# Antibody Fv variants against a TusA family sulfurtransferase

The target is a sulfurtransferase of the TusA family, a group of small sulfur carriers. Its site is largely helical, with a hydrophobic patch beside a run of acidic residues.

Target sequence: MIDDTLDCTGLMCPMPIVKLAKKMKEMESGKVLELVADDVGSKEDVPAWCNRTGNELVDQKEEGGKFIYYVKKK

Starting Fv: VH: EVQLVESGGGLVQPGGSLRLSCAASGFTILYYLIHWVRQAPGKGLEWVARILPFVGLTRYADSVKGRFTISADTSKNTAYLQMNSLRAEDTAVYYCAKDPYGSGENDEDVWGQGTLVTVSS VL: DIQMTQSPSSLSASVGDRVTITCRASQDLSHSYRNYLAWYQQKPGKAPKLLIYWADKLASGVPSRFSGSGSGTDFTLTISSLQPEDFATYYCQQYYYYPITFGQGTKVEIK

The predicted pose of the binder on its target:
């Protein structure tokens, strides 16, 4: 399901991507990270980072002004 | 002192290539968005490209996609803009700029002095 | 792309005047009470300098006679008492979506 959560609310581009990348280095292959952000830049950058790195964006949703991404470590 | 210095501008023929450099001092470029913004003579500002050096994540204006490549060498603390297939409409002063939102805080806005690129027969 | 339209394109003013410049975005620039709008000043032969970000926040080292207001699609830059060093061209800029786009500029000249 969800193996860990990274809360990036209050942070502006590029910090959610910086933190995502650092956190993914710690995670085991196949594990799923829930990333929470509220900066609109994440909507373009998170999918782009996943595509570039080969990590899978398995789902995303928007709730209460927050953007929530589920990223599976390759 | 926090500083960006562009170099590599000059006169080039249409279809030619040129590589611009943006050397940073007083801070590391690693965790900041570094942008290229250009200004044609007597015209306004046009965003060209940006990079986040930490992960190599890039974005380009449609007018330059496929022709320009932004890159960074963090060991030299320098960003680059490789410009290929140059056209007359690429004639401009090219600025590099540091995004002020490096660590989720508003930080100092930093621009270089600009380097002129002239594309002419 | 988000189009940014400034008004006026130019104006003439005297030292001490109150100056207002408007900027309209073709799309809403707000999310969660943040407006992704900046104002820049540029003097001939110089790089742009940030004045205002998030529509109404004064950048570090910028004199308090500069202020920004507005939300959504309509924004205003105000100079409360124009000084000799304020004669320049002013640009609004959105950073909501890529590509980042600027208004066409407003030139403030000596009357």
């Amino acid at each position: 399901m969800i193996d860990d959560t990274l809360d990036c609310t209050g942070l502006m581009c590029p910090m959610p991507i910086v933190k995502l990348a650092k956190k993914m280095k710690e995670m085991e292959s196949g594990k799923v990270l829930e990333l929470v952000a509220d900066d609109v830049g994440s909507k373009e950058d998170v999918p782009a980072w996943c595509n570039r790195t080969g990590n899978e964006l398995v789902d995303q949703k928007e709730e209460g002004g927050k953007f929530i991404y589920y990223v599976k470590k390759k | 002192e926090v500083q960006l210095v562009e170099s590599g501008g000059g006169l080039v023929q249409p279809g030619g290539s040129l590589r611009l450099s943006c050397a940073a001092s007083g801070f590391t470029i690693l965790y900041y968005l570094i942008h290229w913004v250009r200004q044609a003579p007597g015209k306004g500002l046009e965003w060209v490209a940006r990079i986040l050096p930490f992960v190599g994540l890039t974005r380009y204006a449609d007018s330059v996609k496929g022709r320009f490549t932004i890159s960074a060498d963090t060991s030299k603390n320098t960003a680059y803009l490789q410009m290929n297939s140059l056209r007359a409409e690429d004639t401009a002063v090219y600025y590099c700029a540091k995004d002020p939102y490096g660590s989720g805080e508003n930080d100092e806005d930093v621009w270089g002095q600009g380097t002129l690129v002239t594309v002419s027969s | 792309d988000i189009q940014m339209t400034q008004s006026p394109s130019s104006l003439s003013a005297s030292v001490g005047d109150r100056v207002t410049i408007t900027c309209r975005a073709s799309q809403d620039l707000s999310h969660s009470y943040r407006n992704y709008l900046a104002w820049y000043q540029q003097k001939p032969g110089k790089a742009p300098k940030l004045l205002i970000y998030w529509a109404d926040k004064l950048a570090s080292g910028v004199p308090s006679r500069f202020s920004g207001s507005g939300s959504g699609t309509d924004f205003t830059l105000t100079i409360s008492s124009l000084q000799p060093e304020d004669f320049a061209t002013y640009y609004c800029q959105q950073y909501y979506y890529y590509p980042i786009t600027f208004g066409q500029g407003t030139k403030v000249e000596i009357k």

All structures and binding effects here are computed, and none is measured. Numbering is sequential along each chain and follows no antibody scheme.

At the start, the heavy chain covers target P14, I17, V18 and W49 and pairs with target E44 and D45. The light chain sits around target D39, V40 and G65. Each variant is built on the parent, the best design so far.

## Light Y36H

Checked in silico, light Y36H looks like a severe downgrade. In CDR-L1, the tyrosine rests against target V40 and hydrogen bonds to its backbone and to target D39. Histidine only grazes V40, probably because it is too short to reach the hydroxyl's partners. The parent keeps tyrosine.

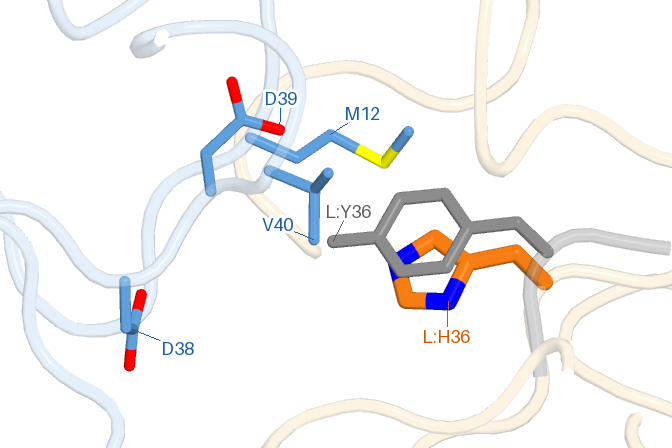
Light Y36H, with the old side chain gray, the new one orange, and target M12, D38, D39 and V40 blue. Dashes in these pictures mark polar contacts in a single prediction; the text counts only contacts that most of the models share.

## Light S32N

It would seem that light S32N leaves predicted affinity about where it was. Asparagine retains this CDR-L1 serine's hydrogen bond to the target G65 backbone and adds packing there, while light Y97 meets target E44. The extra contact brings no evident benefit, and the mutation is not kept.

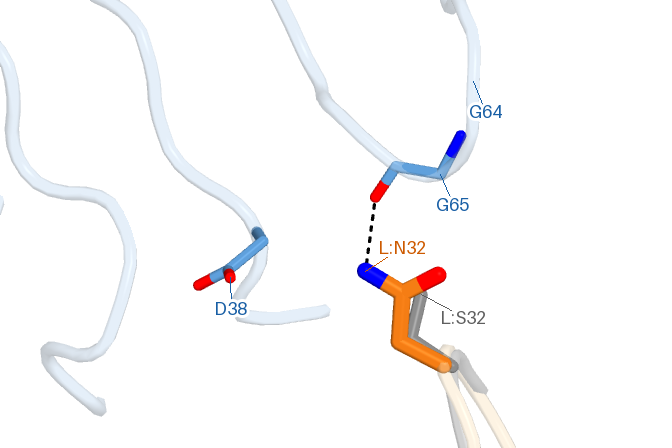
Light S32N beside target D38, G64 and G65.

## Heavy L52F/light Y98F

For heavy L52F/light Y98F, the computed result is a loss of binding relative to the parent. In CDR-H2, phenylalanine keeps the leucine's contacts with target P14 and I17 but not V18, and heavy F54 loses target V18 and K22. In CDR-L3, light F98 sits closer against target E44. The larger ring at heavy 52 may disturb its loop, but neither mutation is tested alone. Both are dropped.

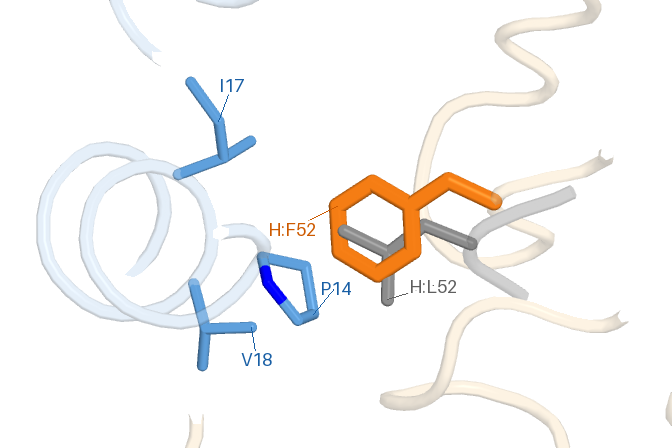
Heavy L52F with target P14, I17 and V18.

## Light R34K

The light R34K variant is predicted to engage the target about as strongly as the parent does. The CDR-L1 arginine forms a salt bridge with target D38, whereas lysine finds no lasting partner. Light S32 also loses its bond to target G65. These interactions seem dispensable, at least while the positive charge remains. The parent is unchanged.

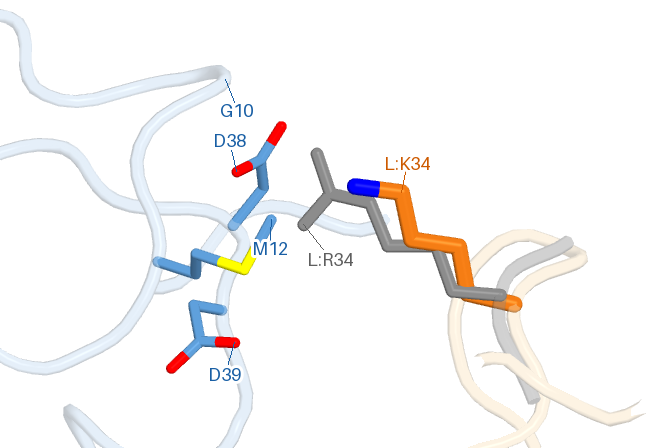
Light R34K near target G10, M12, D38 and D39.

## Light Y96V

In modelled binding, light Y96V makes the Fv far inferior to the parent. Either side chain at this CDR-L3 position contacts target V40. With valine, light Y97 also reaches V40, and light H31 stops packing against target G65. These small shifts do not explain so large a loss, though the ring may support neighbouring loops. Tyrosine stays.

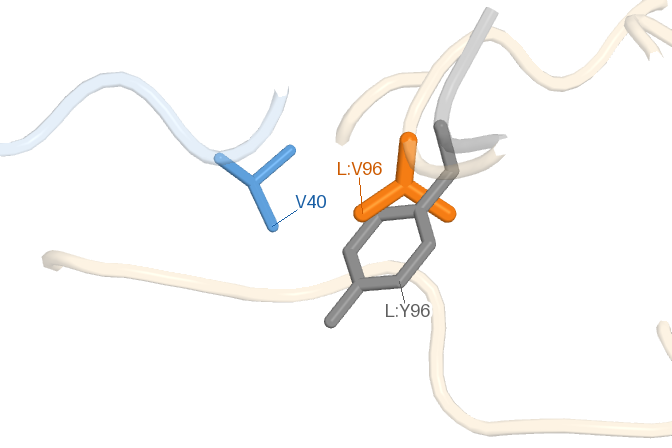
Light Y96V next to target V40.

## Heavy L33N/P100G

Heavy L33N/P100G appears beneficial to predicted binding, and this variant becomes the parent. The CDR-H1 leucine lies against target P14, while asparagine only brushes target C13 and P14. Heavy 100, in CDR-H3, has no stable target contact before or after. Heavy L52 loses target I17 and V18, and heavy Y101 loses target M12, so contacts do not account for the gain. Glycine might relax the loop, but neither mutation can be credited separately.

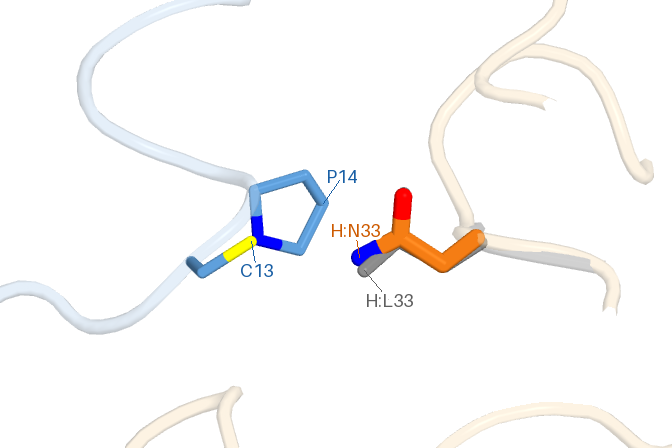
Heavy L33N with target C13 and P14.

## Heavy D99L

In silico, heavy D99L looks like an upgrade, and it is carried forward. Neither residue at this CDR-H3 position holds a contact with the target. Elsewhere, heavy L52 regains target I17, and light R34 loses contact with target M12. The benefit is presumably indirect, perhaps from replacing a charge with hydrophobic packing at the loop's base.

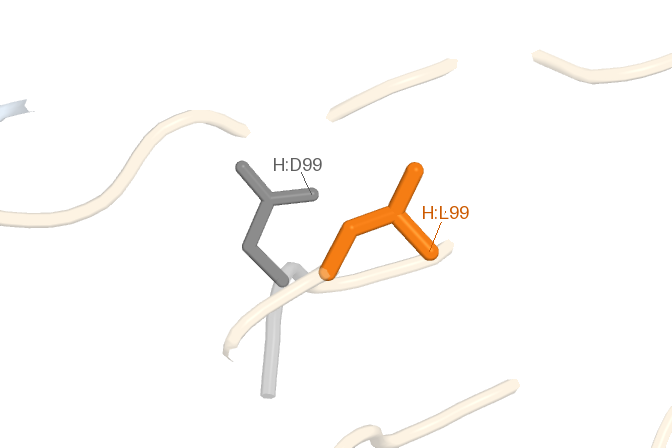
Heavy D99L, with no target residue near enough to draw.

## Heavy P53E

Heavy P53E would seem to leave computed affinity essentially unchanged. Neither proline nor glutamate engages the target from this CDR-H2 position. Heavy S103 picks up target M12 while heavy L52 releases target I17, possibly an even trade. The parent keeps proline.

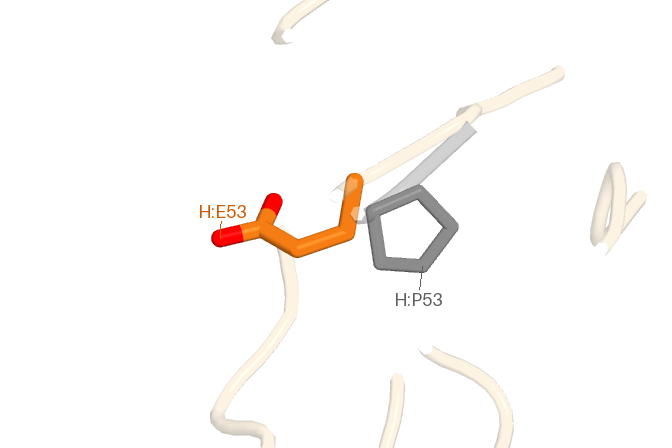
Heavy P53E, with no target residue within drawing range.

## Heavy Y32I

Modelled binding for heavy Y32I shows a gain over the parent, and the mutation is adopted. Both side chains only skim target P14 from CDR-H1, but other residues shift. Heavy N33 settles against P14, heavy L52 recovers target V18, and light Y98 gains a backbone hydrogen bond to target E44. Heavy V55 and L57 lose target I17 and W49, respectively. The smaller residue may let the loops seat better overall.

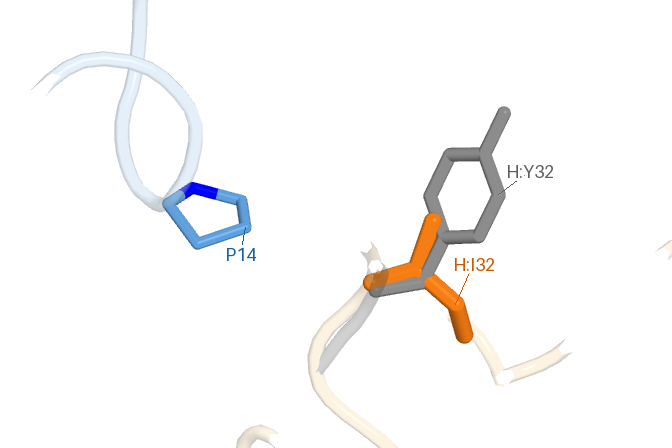
Heavy Y32I beside target P14.

## Light Y97V

The light Y97V variant is expected to bind about as strongly as the parent. This CDR-L3 tyrosine makes only glancing contact with target K43 and E44, which may be why it is replaceable. Valine has no consistent contact, and the backbone bond from light Y98 to E44 disappears without evident cost. The mutation is not retained.

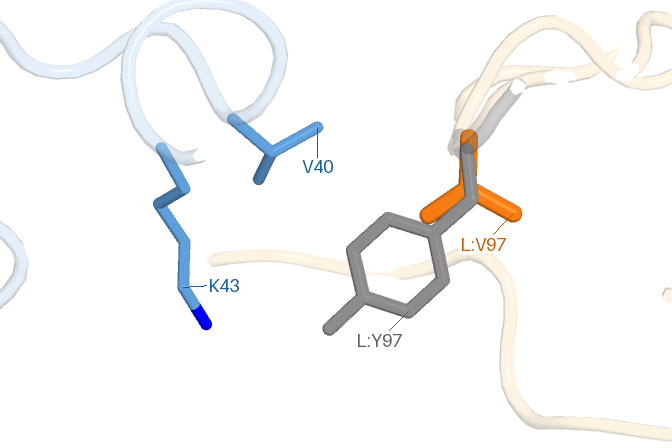
Light Y97V near target V40 and K43.

## Heavy V55Y

In predicted binding, heavy V55Y leaves the Fv far behind the parent. The CDR-H2 valine sits against target W49 and makes a backbone hydrogen bond to target R52. Tyrosine preserves these and adds target A21 and T53, while heavy L57 reaches R52. However, heavy L52 and F54 lose target V18, and F54 also loses target K22. The bulky ring likely levers the loop off that helix. Valine stays.

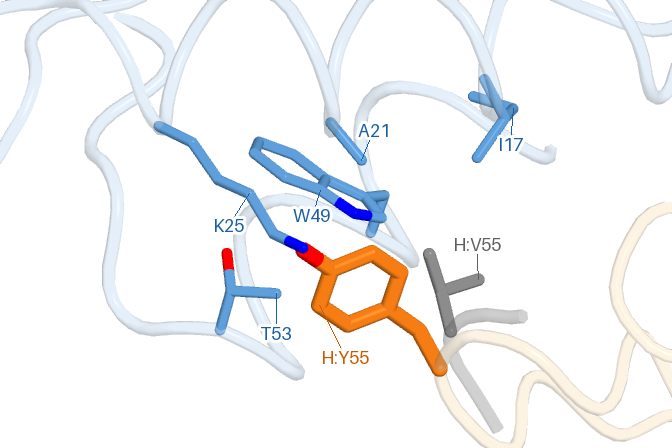
Heavy V55Y among target I17, A21, K25, W49 and T53.

## Light R34Y

Light R34Y appears detrimental to modelled binding and is discarded. In this parent, arginine only grazes target D38 and D39, and tyrosine makes no persistent contact. Since lysine is tolerated in an earlier parent, a flexible, positive side chain may suit this acidic patch even without a fixed salt bridge.

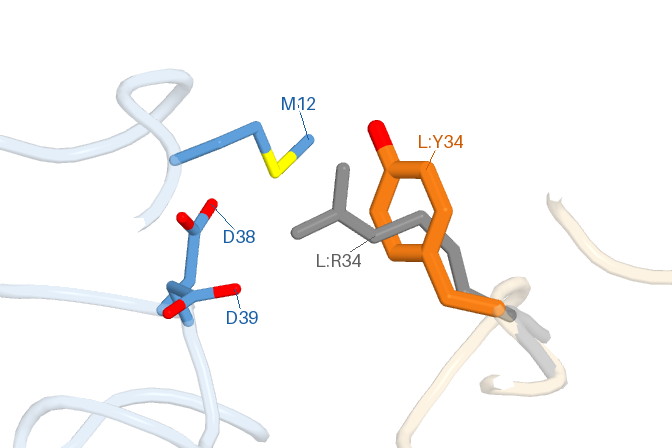
Light R34Y near target M12, D38 and D39.

## Heavy G56P

Checked computationally, heavy G56P looks like a wash. Where the CDR-H2 glycine hardly meets target R52, proline adds packing and a backbone hydrogen bond, while heavy V55 trades its own bond to R52 for packing. Heavy F54 gains target I17 and light S32 bonds to target G65, but heavy L52 and F54 lose target V18 and K22, respectively. The changes plausibly cancel, and glycine remains.

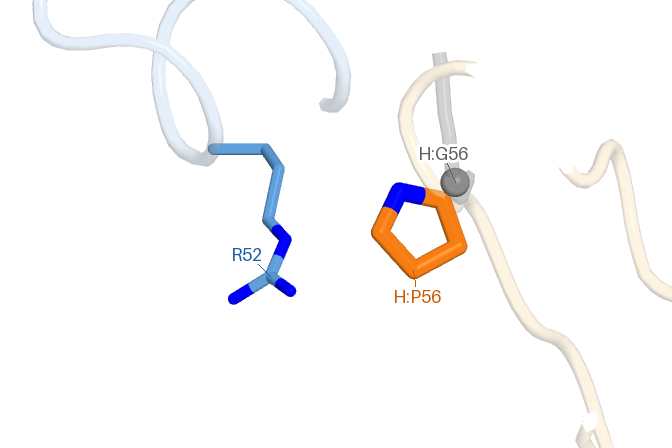
Heavy G56P next to target R52.

## Light Y36W

It would seem that light Y36W leaves predicted affinity much lower. Tryptophan still lies against target D39 and V40 but lacks tyrosine's hydrogen bonds to them. Light H31 exchanges target G65 for a bond to target E62, and heavy V55 and L57 regain target I17 and W49. Together with the histidine variant, this suggests that a ring is not enough without the well-placed hydroxyl. The parent stands.

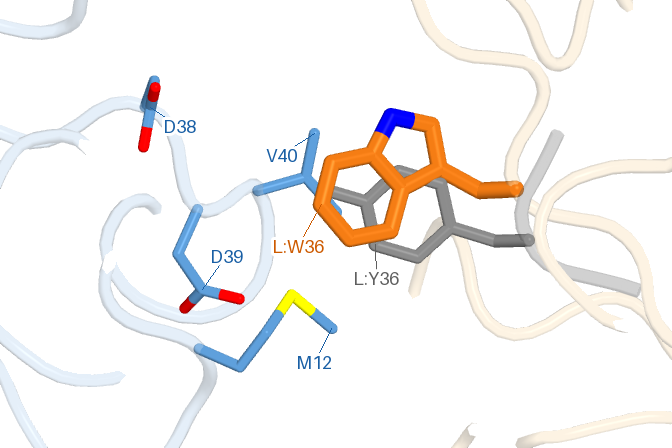
Light Y36W with target M12, D38, D39 and V40.

## Heavy G56E

For heavy G56E, computed binding is roughly at parity with the parent. Glutamate turns glycine's faint contact with target R52 into a salt bridge and a backbone hydrogen bond. The cost of stripping water from the charges may offset the pairing. The mutation is not adopted.

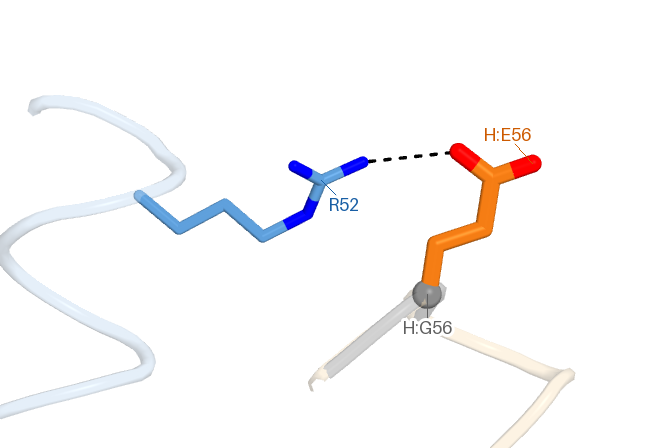
Heavy G56E beside target R52.

## Resulting design and target preferences

The best design carries heavy Y32I/L33N/D99L/P100G with the original light chain. It is predicted to bind far better than the starting Fv, and its interface is modelled with confidence.

Final Fv: VH: EVQLVESGGGLVQPGGSLRLSCAASGFTILYINIHWVRQAPGKGLEWVARILPFVGLTRYADSVKGRFTISADTSKNTAYLQMNSLRAEDTAVYYCAKLGYGSGENDEDVWGQGTLVTVSS VL: DIQMTQSPSSLSASVGDRVTITCRASQDLSHSYRNYLAWYQQKPGKAPKLLIYWADKLASGVPSRFSGSGSGTDFTLTISSLQPEDFATYYCQQYYYYPITFGQGTKVEIK

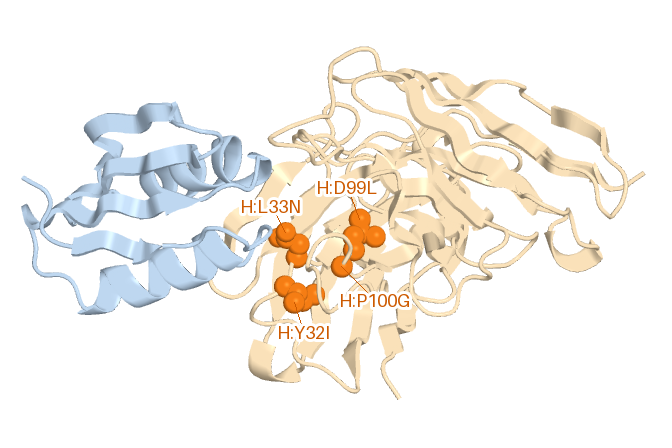
The final complex, with the target pale blue, the Fv pale orange and the mutated side chains as orange spheres.

The predictions favor tyrosine at light 36, hydrogen bonding to target D39 and V40, and tyrosine over valine at light 96. Light H31 bridges target V40, G65 and F67, and light 34 seems best kept positive. On the hydrophobic patch, heavy Y31, L52 and F54 cover target V18 and its neighbours, with a compact valine at heavy 55 against target W49. Heavy R50 and R59 pair with target D45 and E44, and aromatic residues surround target M12, although no variant tests those positions.

The predicted gains come from CDR-H1 and CDR-H3 positions with little direct contact, probably through loop fit. Extra contacts at light 32 or heavy 56 bring no clear benefit. The predictions argue against removing the light Y36 hydroxyl, shrinking light Y96, placing tyrosine at light 34, or crowding CDR-H2 with more aromatic bulk.